The target is an outer membrane protein beta-barrel domain-containing protein from Gammaproteobacteria.

Target sequence: MKRTILASIFGALSLNTFAASPSYDFVKAGYVQADIEDAGDFEPSGFQIQGFKSLNENVYLTGRYGQLGEDVSGVDIDLDYASAGVGYRYGLTQNTDFFGEVTYEYVNIDVELDSISGEDDNGYGITAGIRSMLSEQFELRGAIRYIDIEDDETAFEIGADYFFTPQFSFGATYVIANDVDLLGVSARYTF

Starting minibinder sequence: SIKKRLVRALKKLLKEHEEVKKKLHHHHYREEYMELQQAKDVLYDLLRNFYGDDADAVIAAAN

The predicted pose of the binder on its target:
Amino acid sequence: MKRTILASIFGALSLNTFAASPSYDFVKAGYVQADIEDAGDFEPSGFQIQGFKSLNENVYLTGRYGQLGEDVSGVDIDLDYASAGVGYRYGLTQNTDFFGEVTYEYVNIDVELDSISGEDDNGYGITAGIRSMLSEQFELRGAIRYIDIEDDETAFEIGADYFFTPQFSFGATYVIANDVDLLGVSARYTF
Amino acid sequence: SIKKRLVRALKKLLKEHEEVKKKLHHHHYREEYMELQQAKDVLYDLLRNFYGDDADAVIAAAN
Repeated sequence: MKRTILASIFGALSLNTFAASPSYDFVKAGYVQADIEDAGDFEPSGFQIQGFKSLNENVYLTGRYGQLGEDVSGVDIDLDYASAGVGYRYGLTQNTDFFGEVTYEYVNIDVELDSISGEDDNGYGITAGIRSMLSEQFELRGAIRYIDIEDDETAFEIGADYFFTPQFSFGATYVIANDVDLLGVSARYTF
Repeated sequence: SIKKRLVRALKKLLKEHEEVKKKLHHHHYREEYMELQQAKDVLYDLLRNFYGDDADAVIAAAN
């Protein structure tokens, strides 16, 4: 084991430093459109905000709020949803995390008038997924989400973010649920 | 699911529509009655798209 072999080992250890691990300190905001099975022309759209905040190396807070709506023949139909909870990340590799979340989940539908037609409910959600920095500029994620609000529902999520700077990124998310697909685009600030 | 929540919203509108109907001898409720009628009709059409011929049965069974 000569000096050349030791230098190669140090070089190999240095080459094993890939992109940084994913961040759980960010906010994002964007536009979402829902495609509801058999809904005809009803494809509600609107905005969503989402935030993550690390509490320590593994535990983080997560929150989300979205408001989608559409005017159907002069009648407004609005959907609000919110979630808040805690997550746990576990490093699978230097650039790839497994994560799990437990959340409180809230949903509301209003038709035309807030005071007459509000249909709200709450429940809980459990999420498991993988988040990976495929490069310093590219984050990919996939997750399974189980949401139990009166009825249970399983959703699959795939998303990706491209970082123009370490702080600013643009991304897209696609969610597949029982009766609904969601497509979203977002701007993200990582702090 | 969103479909089931729309069914529940329609049931709530049907109840309010019937209650406002009882007040129609007071002219100031006429506009509200017409708005509820329109909302009811739109939701029925959406639910007919979702459930087809079964829509009435699904609506009747909902709580």

All structures and binding changes described here were predicted by computation, and none was measured.

Round 1 made the swap Phe50His in the binder's second helix. The starting design, which served as the first reference, could not be placed reliably on the target, so Phe50 had no assignable partners. The swap was predicted to weaken binding and was dropped. The variant had no reliable placement either, leaving no contacts to explain why the smaller, more polar ring fared worse.

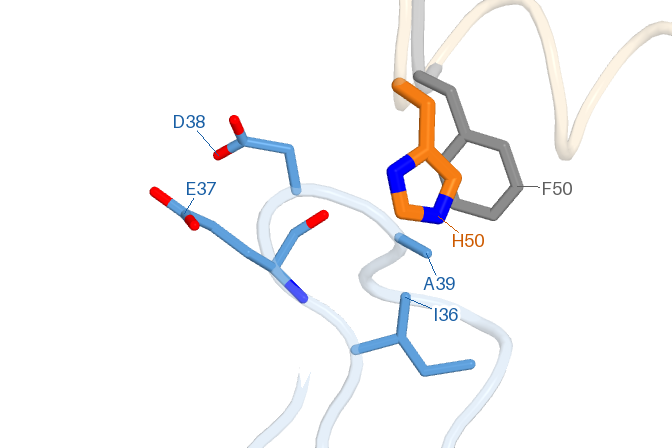
Binder swap Phe50His, with the old side chain in gray, the new one in orange, and target residues Ile36, Glu37, Asp38 and Ala39 in blue. Each close-up shows one of several predicted models, with close polar atoms joined by dashes; the text counts only contacts that most of the models share.

Round 2 tried Leu43Tyr in the same helix, again with the old residue's partners unknown. This variant was expected to be a weaker binder than the reference. Tyrosine is bulkier and more polar than leucine, but with the binding geometry still uncertain, neither property could be blamed.

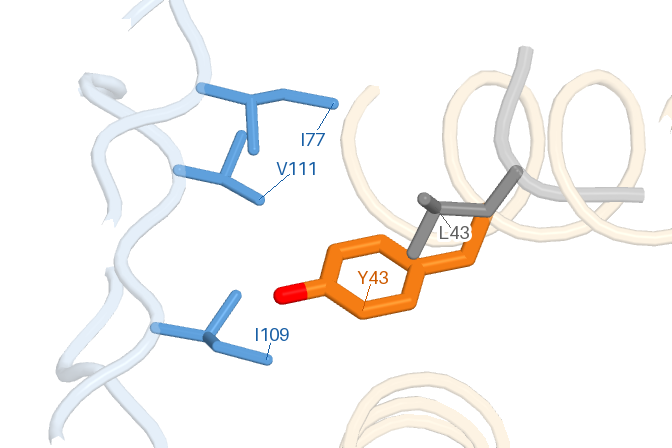
Binder swap Leu43Tyr beside target residues Ile77, Ile109 and Val111.

Round 3 changed one residue in each helix with Leu13Ser+Glu35Ile; neither original had established contacts. The prediction was for weaker binding, so the starting design remained the reference. No trustworthy interface emerged. Serine generally supports a helix less well than leucine, which may have mattered, but the two swaps could not be separated.

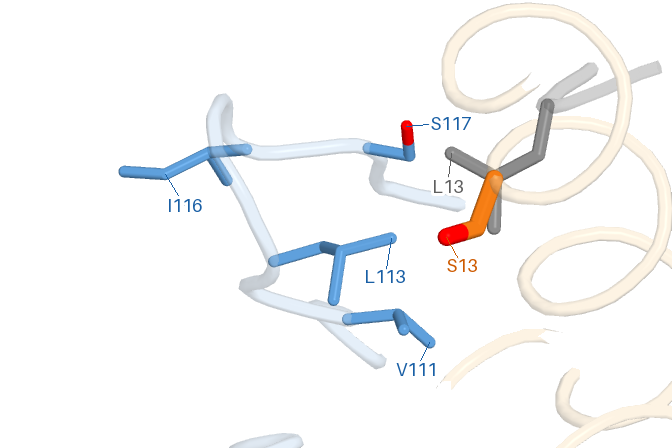
Binder swap Leu13Ser near target residues Val111, Leu113, Ile116 and Ser117.

Round 4 introduced Ala9Leu+Leu13Val, a turn apart on the first helix, at positions with no defined partners so far. The pair was predicted to strengthen binding greatly, and the variant became the reference. It had a well-defined placement, with Leu9 against the target's strand residues Asp110 and Glu119, and Val13 against Ile116 in a target loop. Adding bulk at one turn while trimming it at the next plausibly helped the helix fit this surface, though the credit belonged to the pair.

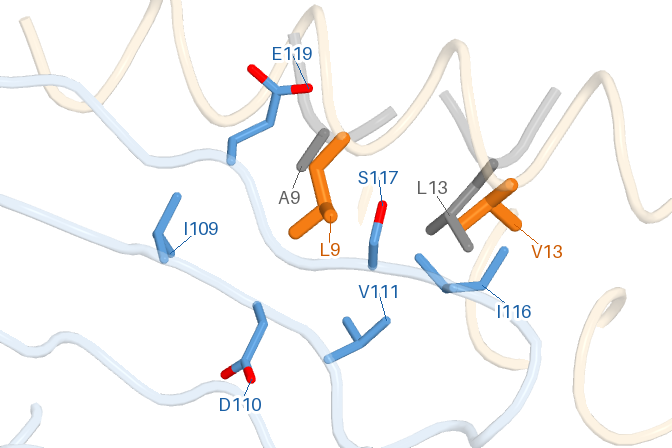
Binder swaps Ala9Leu+Leu13Val with target residues including Ile109, Asp110, Ile116 and Glu119.

Round 5 tested Lys12Ser+Leu36Asp. The binder's Lys12 had hydrogen-bonded to target Ser117 and to the backbone of Ser117 and Gly118, and had formed a salt bridge with target Glu119. From the second helix, the binder's Leu36 had rested on target Ile116. The result was expected to be a much weaker binder, and it no longer had a dependable position on the target. Serine lacks lysine's reach and charge, while aspartate would put a charge against a hydrophobic side chain, so either swap could have undermined the hold on this loop.

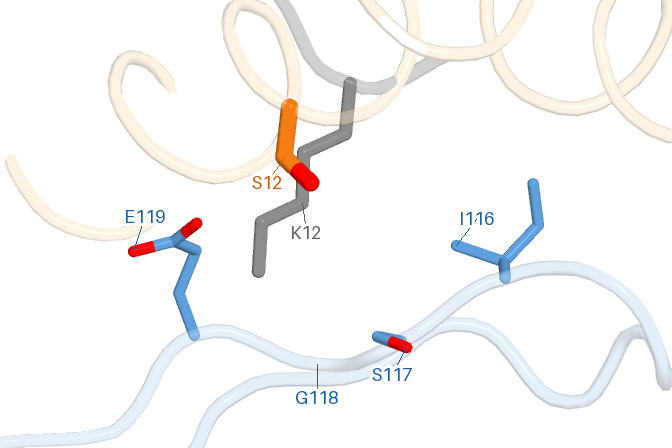
Binder swap Lys12Ser beside target residues Ile116, Ser117, Gly118 and Glu119.

Round 6 brought in Arg8Glu+Leu46Glu. On the first helix, Arg8 had lain against target Glu119 and paired with target Glu150; on the second, Leu46 had contacted target Phe42. Binding was predicted to weaken sharply, and the new side chains could not be located with confidence. The likely causes were repulsion where a salt bridge had been and the cost of pressing a carboxylate against an aromatic ring.

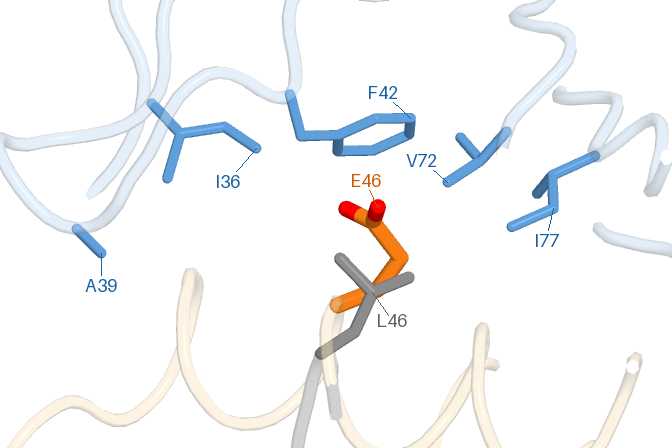
Binder swap Leu46Glu among target residues Ile36, Ala39, Phe42, Val72 and Ile77.

Round 7 combined Arg8Glu+Lys12Tyr, replacing the binder's salt-bridge partners for target Glu150 and Glu119, respectively. A far weaker binder was expected, and the reference stood. Once more the complex was too uncertain to give contacts. Removing two positive charges and adding a negative one probably suited this acidic patch poorly, although neither swap was tested alone.

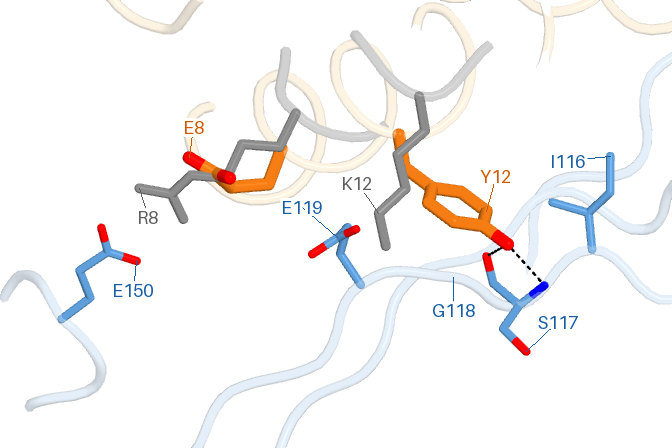
Binder swaps Arg8Glu+Lys12Tyr with target residues including Ser117, Gly118, Glu119 and Glu150.

Round 8 altered the binder's N-terminus with Ser1Lys. The serine had only grazed target Ile149, Asp151 and Asp179. This single swap was predicted to weaken binding greatly, and the variant lost its reliable placement. The contacts did not explain the result, since lysine would ordinarily seem a good neighbour for aspartates. Charge matching alone was a poor guide here.

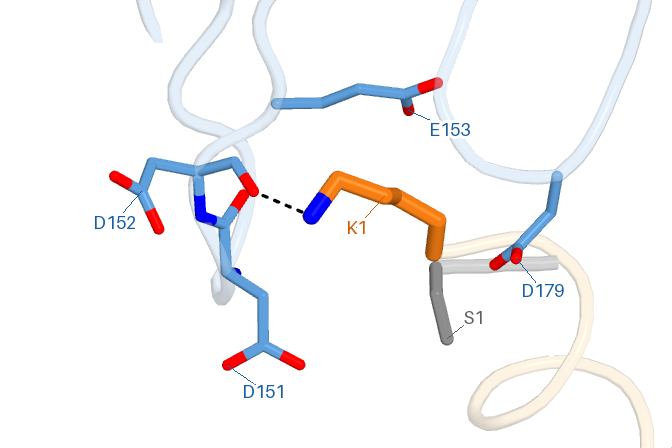
Binder swap Ser1Lys near target residues Asp151, Asp152, Glu153 and Asp179.

Round 9 made Val13Ala+Gln38Arg. The binder's Val13 had sat against target Ile116, while its Gln38 had hydrogen-bonded to the backbone of target Ser73 and leaned on target Val75. The variant was expected to be a weaker binder and was set aside. Ala13 and Arg38 made only glancing contact with target Ile116 and Val75, respectively. The binder's Glu16 also lost its contact with target Ile116, and its Glu32 lost a hydrogen bond to target Ser115. Alanine was probably too short to replace valine, and arginine may have been too long to reproduce glutamine's backbone bond.

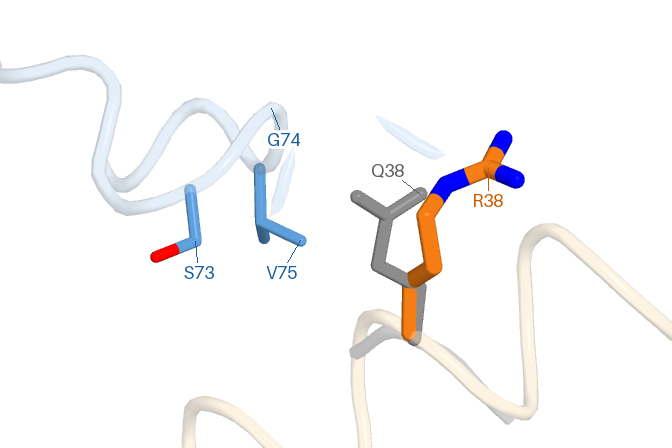
Binder swap Gln38Arg beside target residues Ser73, Gly74 and Val75.

Round 10 tried Leu6Phe on the first helix, where the leucine had touched target Ile109. The swap was predicted to strengthen binding by a wide margin and was carried into the new reference. Phe6 kept that contact and also reached target Phe42 and Ile77. Nearby, the binder's Ile2 met target Val180, its Arg8 gained a salt bridge with target Glu119, and its Lys3 switched from target Asp179 to Asp38. Because this swap came alone, the gain could be assigned to it. The larger ring probably spanned a hydrophobic patch that leucine had only partly covered.

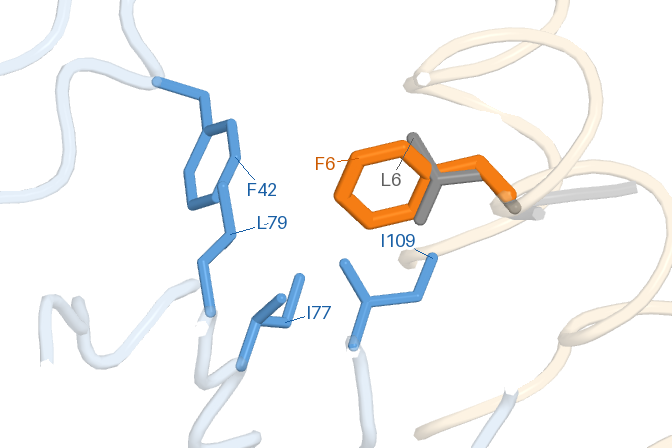
Binder swap Leu6Phe among target residues Phe42, Ile77, Leu79 and Ile109.

Round 11 stayed on the first helix with Leu10Tyr+Glu16Arg. Leu10 had made no persistent contact with the target, and Glu16 had lain along target Ser115 and Ile116. Expected to be a stronger binder, this variant became the reference. Tyr10 likewise found no steady partner, and Arg16 touched the same residues as the glutamate, so the contacts left the gain unexplained. A more positive charge may have suited the acidic target, but a contribution from the tyrosine could not be excluded.

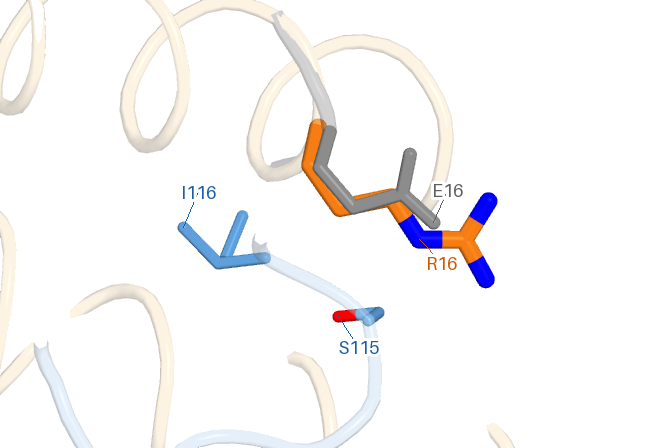
Binder swap Glu16Arg next to target residues Ser115 and Ile116.

Round 12 tested Lys3Met+Phe6Tyr. Lys3 had formed a salt bridge with target Asp38, and Phe6 had nestled among target Phe42, Ile77 and Ile109. Together the swaps were predicted to weaken binding severely. Met3 lost the salt bridge and merely brushed target Ile36. Tyr6 kept the ring's partners, but the binder's Ile2 shifted to different ones and its Phe50 lost target Ala39. The missing charge pair, a hydroxyl buried in hydrophobic surroundings, or both could have been responsible.

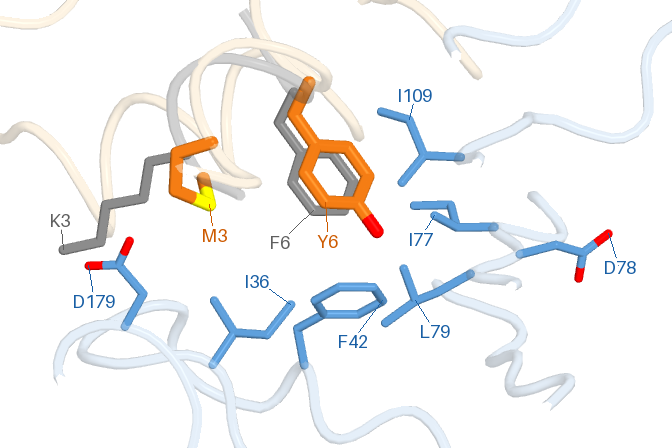
Binder swaps Lys3Met+Phe6Tyr with target residues including Ile36, Phe42, Ile77 and Ile109.

Round 13 introduced Lys4Tyr+Leu9Tyr. In the reference, Lys4 paired with target Asp151 and Leu9 rested on target Ile109 and Asp110. The outcome was a predicted weakening of binding. Tyr4 only skimmed target Glu150, whereas Tyr9 hydrogen-bonded to target Asp110 and the backbone of Val111, and extended to Ile116, Gly118 and Glu119. Meanwhile, the binder's Lys12 lost a hydrogen bond to target Ser117. The added contacts apparently did not repay the lost salt bridge at position 4 and possible crowding around Lys12.

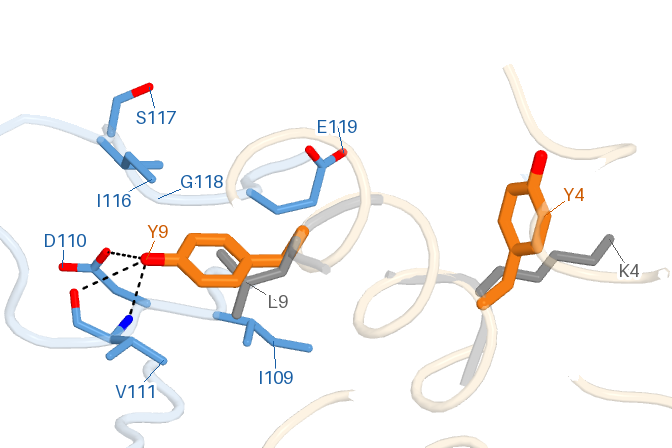
Binder swaps Lys4Tyr+Leu9Tyr with target residues including Asp110, Val111, Ile116 and Glu119.

Round 14 made Arg5Ser+Asn49Leu. Arg5 had stretched across target Val107 and Ile109 and formed salt bridges with target Asp121 and Glu150. On the second helix, Asn49 had lightly touched the target loop from Asp38 to Gly40. This design was expected to be a much weaker binder. Ser5 retained only target Ile109, Leu49 settled on target Ala39, and the binder's Arg8 picked up a salt bridge with target Asp121. Losing Arg5 seemed the likelier cause, since it had supplied both hydrophobic contact and charge pairing, but that swap was not isolated.

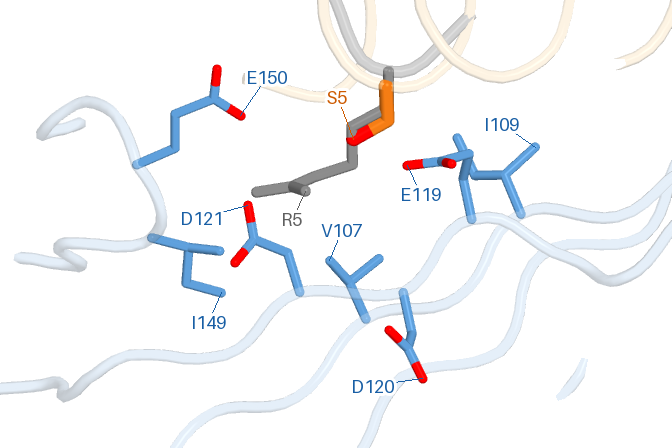
Binder swap Arg5Ser with target residues including Val107, Ile109, Asp121 and Glu150.

Round 15 tried Glu31His, at a second-helix position with no lasting target contact. Predicted binding was essentially unchanged, and the reference kept its glutamate. The histidine found no regular partner either, which probably explained why the change in shape and charge mattered so little.

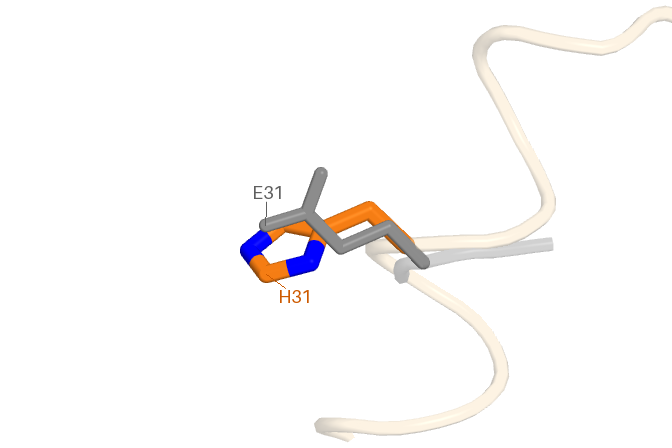
Binder swap Glu31His, with no target residue near enough to be drawn.

Round 16 combined Arg8Pro+Leu46Ile. Arg8 had bridged to target Glu119 and Glu150, and Leu46 had pressed against target Ala39 and Phe42. The pair was predicted to weaken binding. Pro8 still touched target Glu119 but could form no salt bridges, and Ile46 kept only target Phe42. The binder's Arg5 also slipped off target Val107 and Ile109. Proline may have distorted the first helix besides removing a charge, while isoleucine, which branches closer to the backbone, may have lacked leucine's reach.

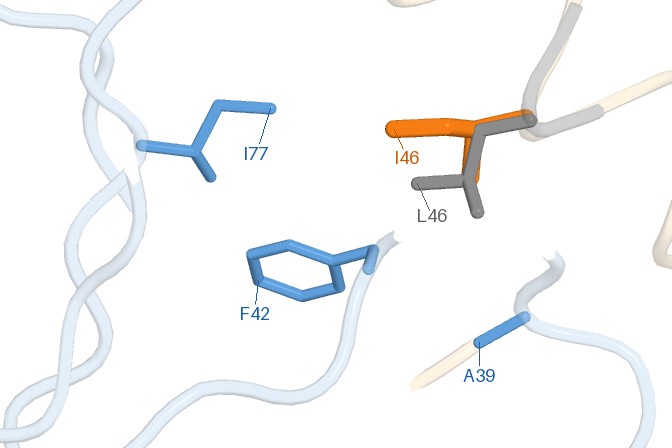
Binder swap Leu46Ile beside target residues Ala39, Phe42 and Ile77.

Round 17 tested Arg16Trp+Leu43Ile. Arg16 had contacted target Ser115 and Ile116, and Leu43 had sat on target Val111. The variant was expected to be a weaker binder than the reference. Trp16 kept both partners and added a hydrogen bond to target Ser115, but Ile43 scarcely reached target Val111. Looser packing at position 43 or the loss of positive charge at position 16 may have outweighed the new bond.

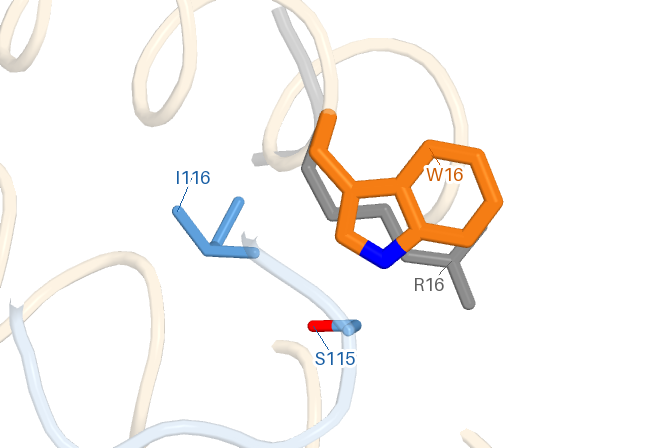
Binder swap Arg16Trp next to target residues Ser115 and Ile116.

Round 18 changed neighbouring turns of the second helix with Leu46Ile+Phe50Tyr. Leu46 had touched target Ala39 and Phe42, and Phe50 had covered target Ile36, Asp38 and Ala39. Binding was predicted to become far weaker. Ile46 was left with a faint contact to target Ile77, Tyr50 had no stable partner, and the binder's Arg8 lost its salt bridge with target Glu119. The altered branching and added hydroxyl probably loosened this end of the interface, conservative though both swaps looked.

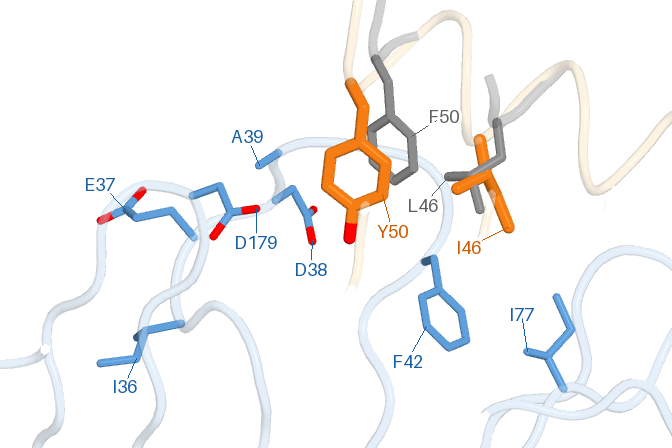
Binder swaps Leu46Ile+Phe50Tyr with target residues including Ile36, Asp38, Ala39, Phe42 and Ile77.

The best design overall was the reference from round 11, carrying Leu6Phe+Ala9Leu+Leu10Tyr+Leu13Val+Glu16Arg, all on the first helix. It had a confidently predicted interface and was expected to be a much stronger binder than the starting design.

Final minibinder sequence: SIKKRFVRLYKKVLKRHEEVKKKLHHHHYREEYMELQQAKDVLYDLLRNFYGDDADAVIAAAN

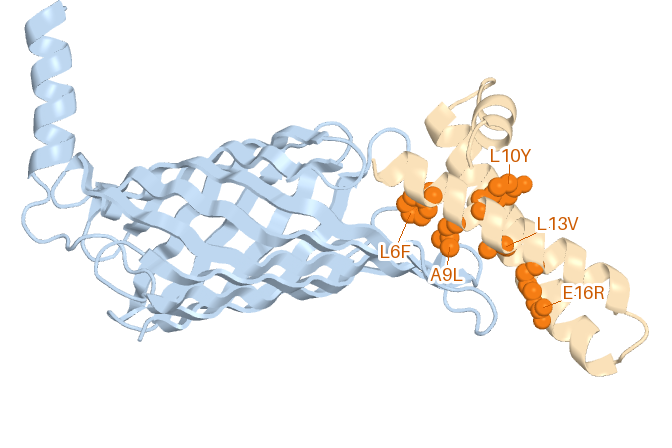
The whole final complex, with the target in pale blue, the binder in pale orange, and side chains that differ from the start as orange spheres.

Against this target, the predictions favored a first helix with closely fitted hydrophobic side chains. The clearest case was phenylalanine at binder position 6, spanning target Phe42, Ile77 and Ile109. Leucine at 9 and valine at 13 were favored as a pair, against target Ile109, Asp110 and Ile116. Around them, long basic side chains met the target's acids: binder Lys3 with target Asp38, Lys4 with Asp151, Arg5 with Asp121 and Glu150, Arg8 with Glu119 and Glu150, and Lys12 with Glu119. Support for these charges, and for the binder's Tyr10 and Arg16, came only from combined swaps.

On the second helix, the predictions favored keeping hydrophobic residues: binder Leu36 on target Ile116, Leu43 on target Val111, Leu46 on target Ala39 and Phe42, and Phe50 on target Ile36, Asp38 and Ala39. The binder's Glu32 and Gln38 added hydrogen bonds to target loops. Variants fared worse when they carried acids at binder positions 8, 36 or 46, lost the first helix's salt bridges, or placed lysine at position 1. So did those with tyrosine at 6, 9, 43 or 50, or isoleucine at 43 or 46, though most of these swaps had a companion. Overall, the predictions favored a snug hydrophobic fit with the surrounding charge pairs intact.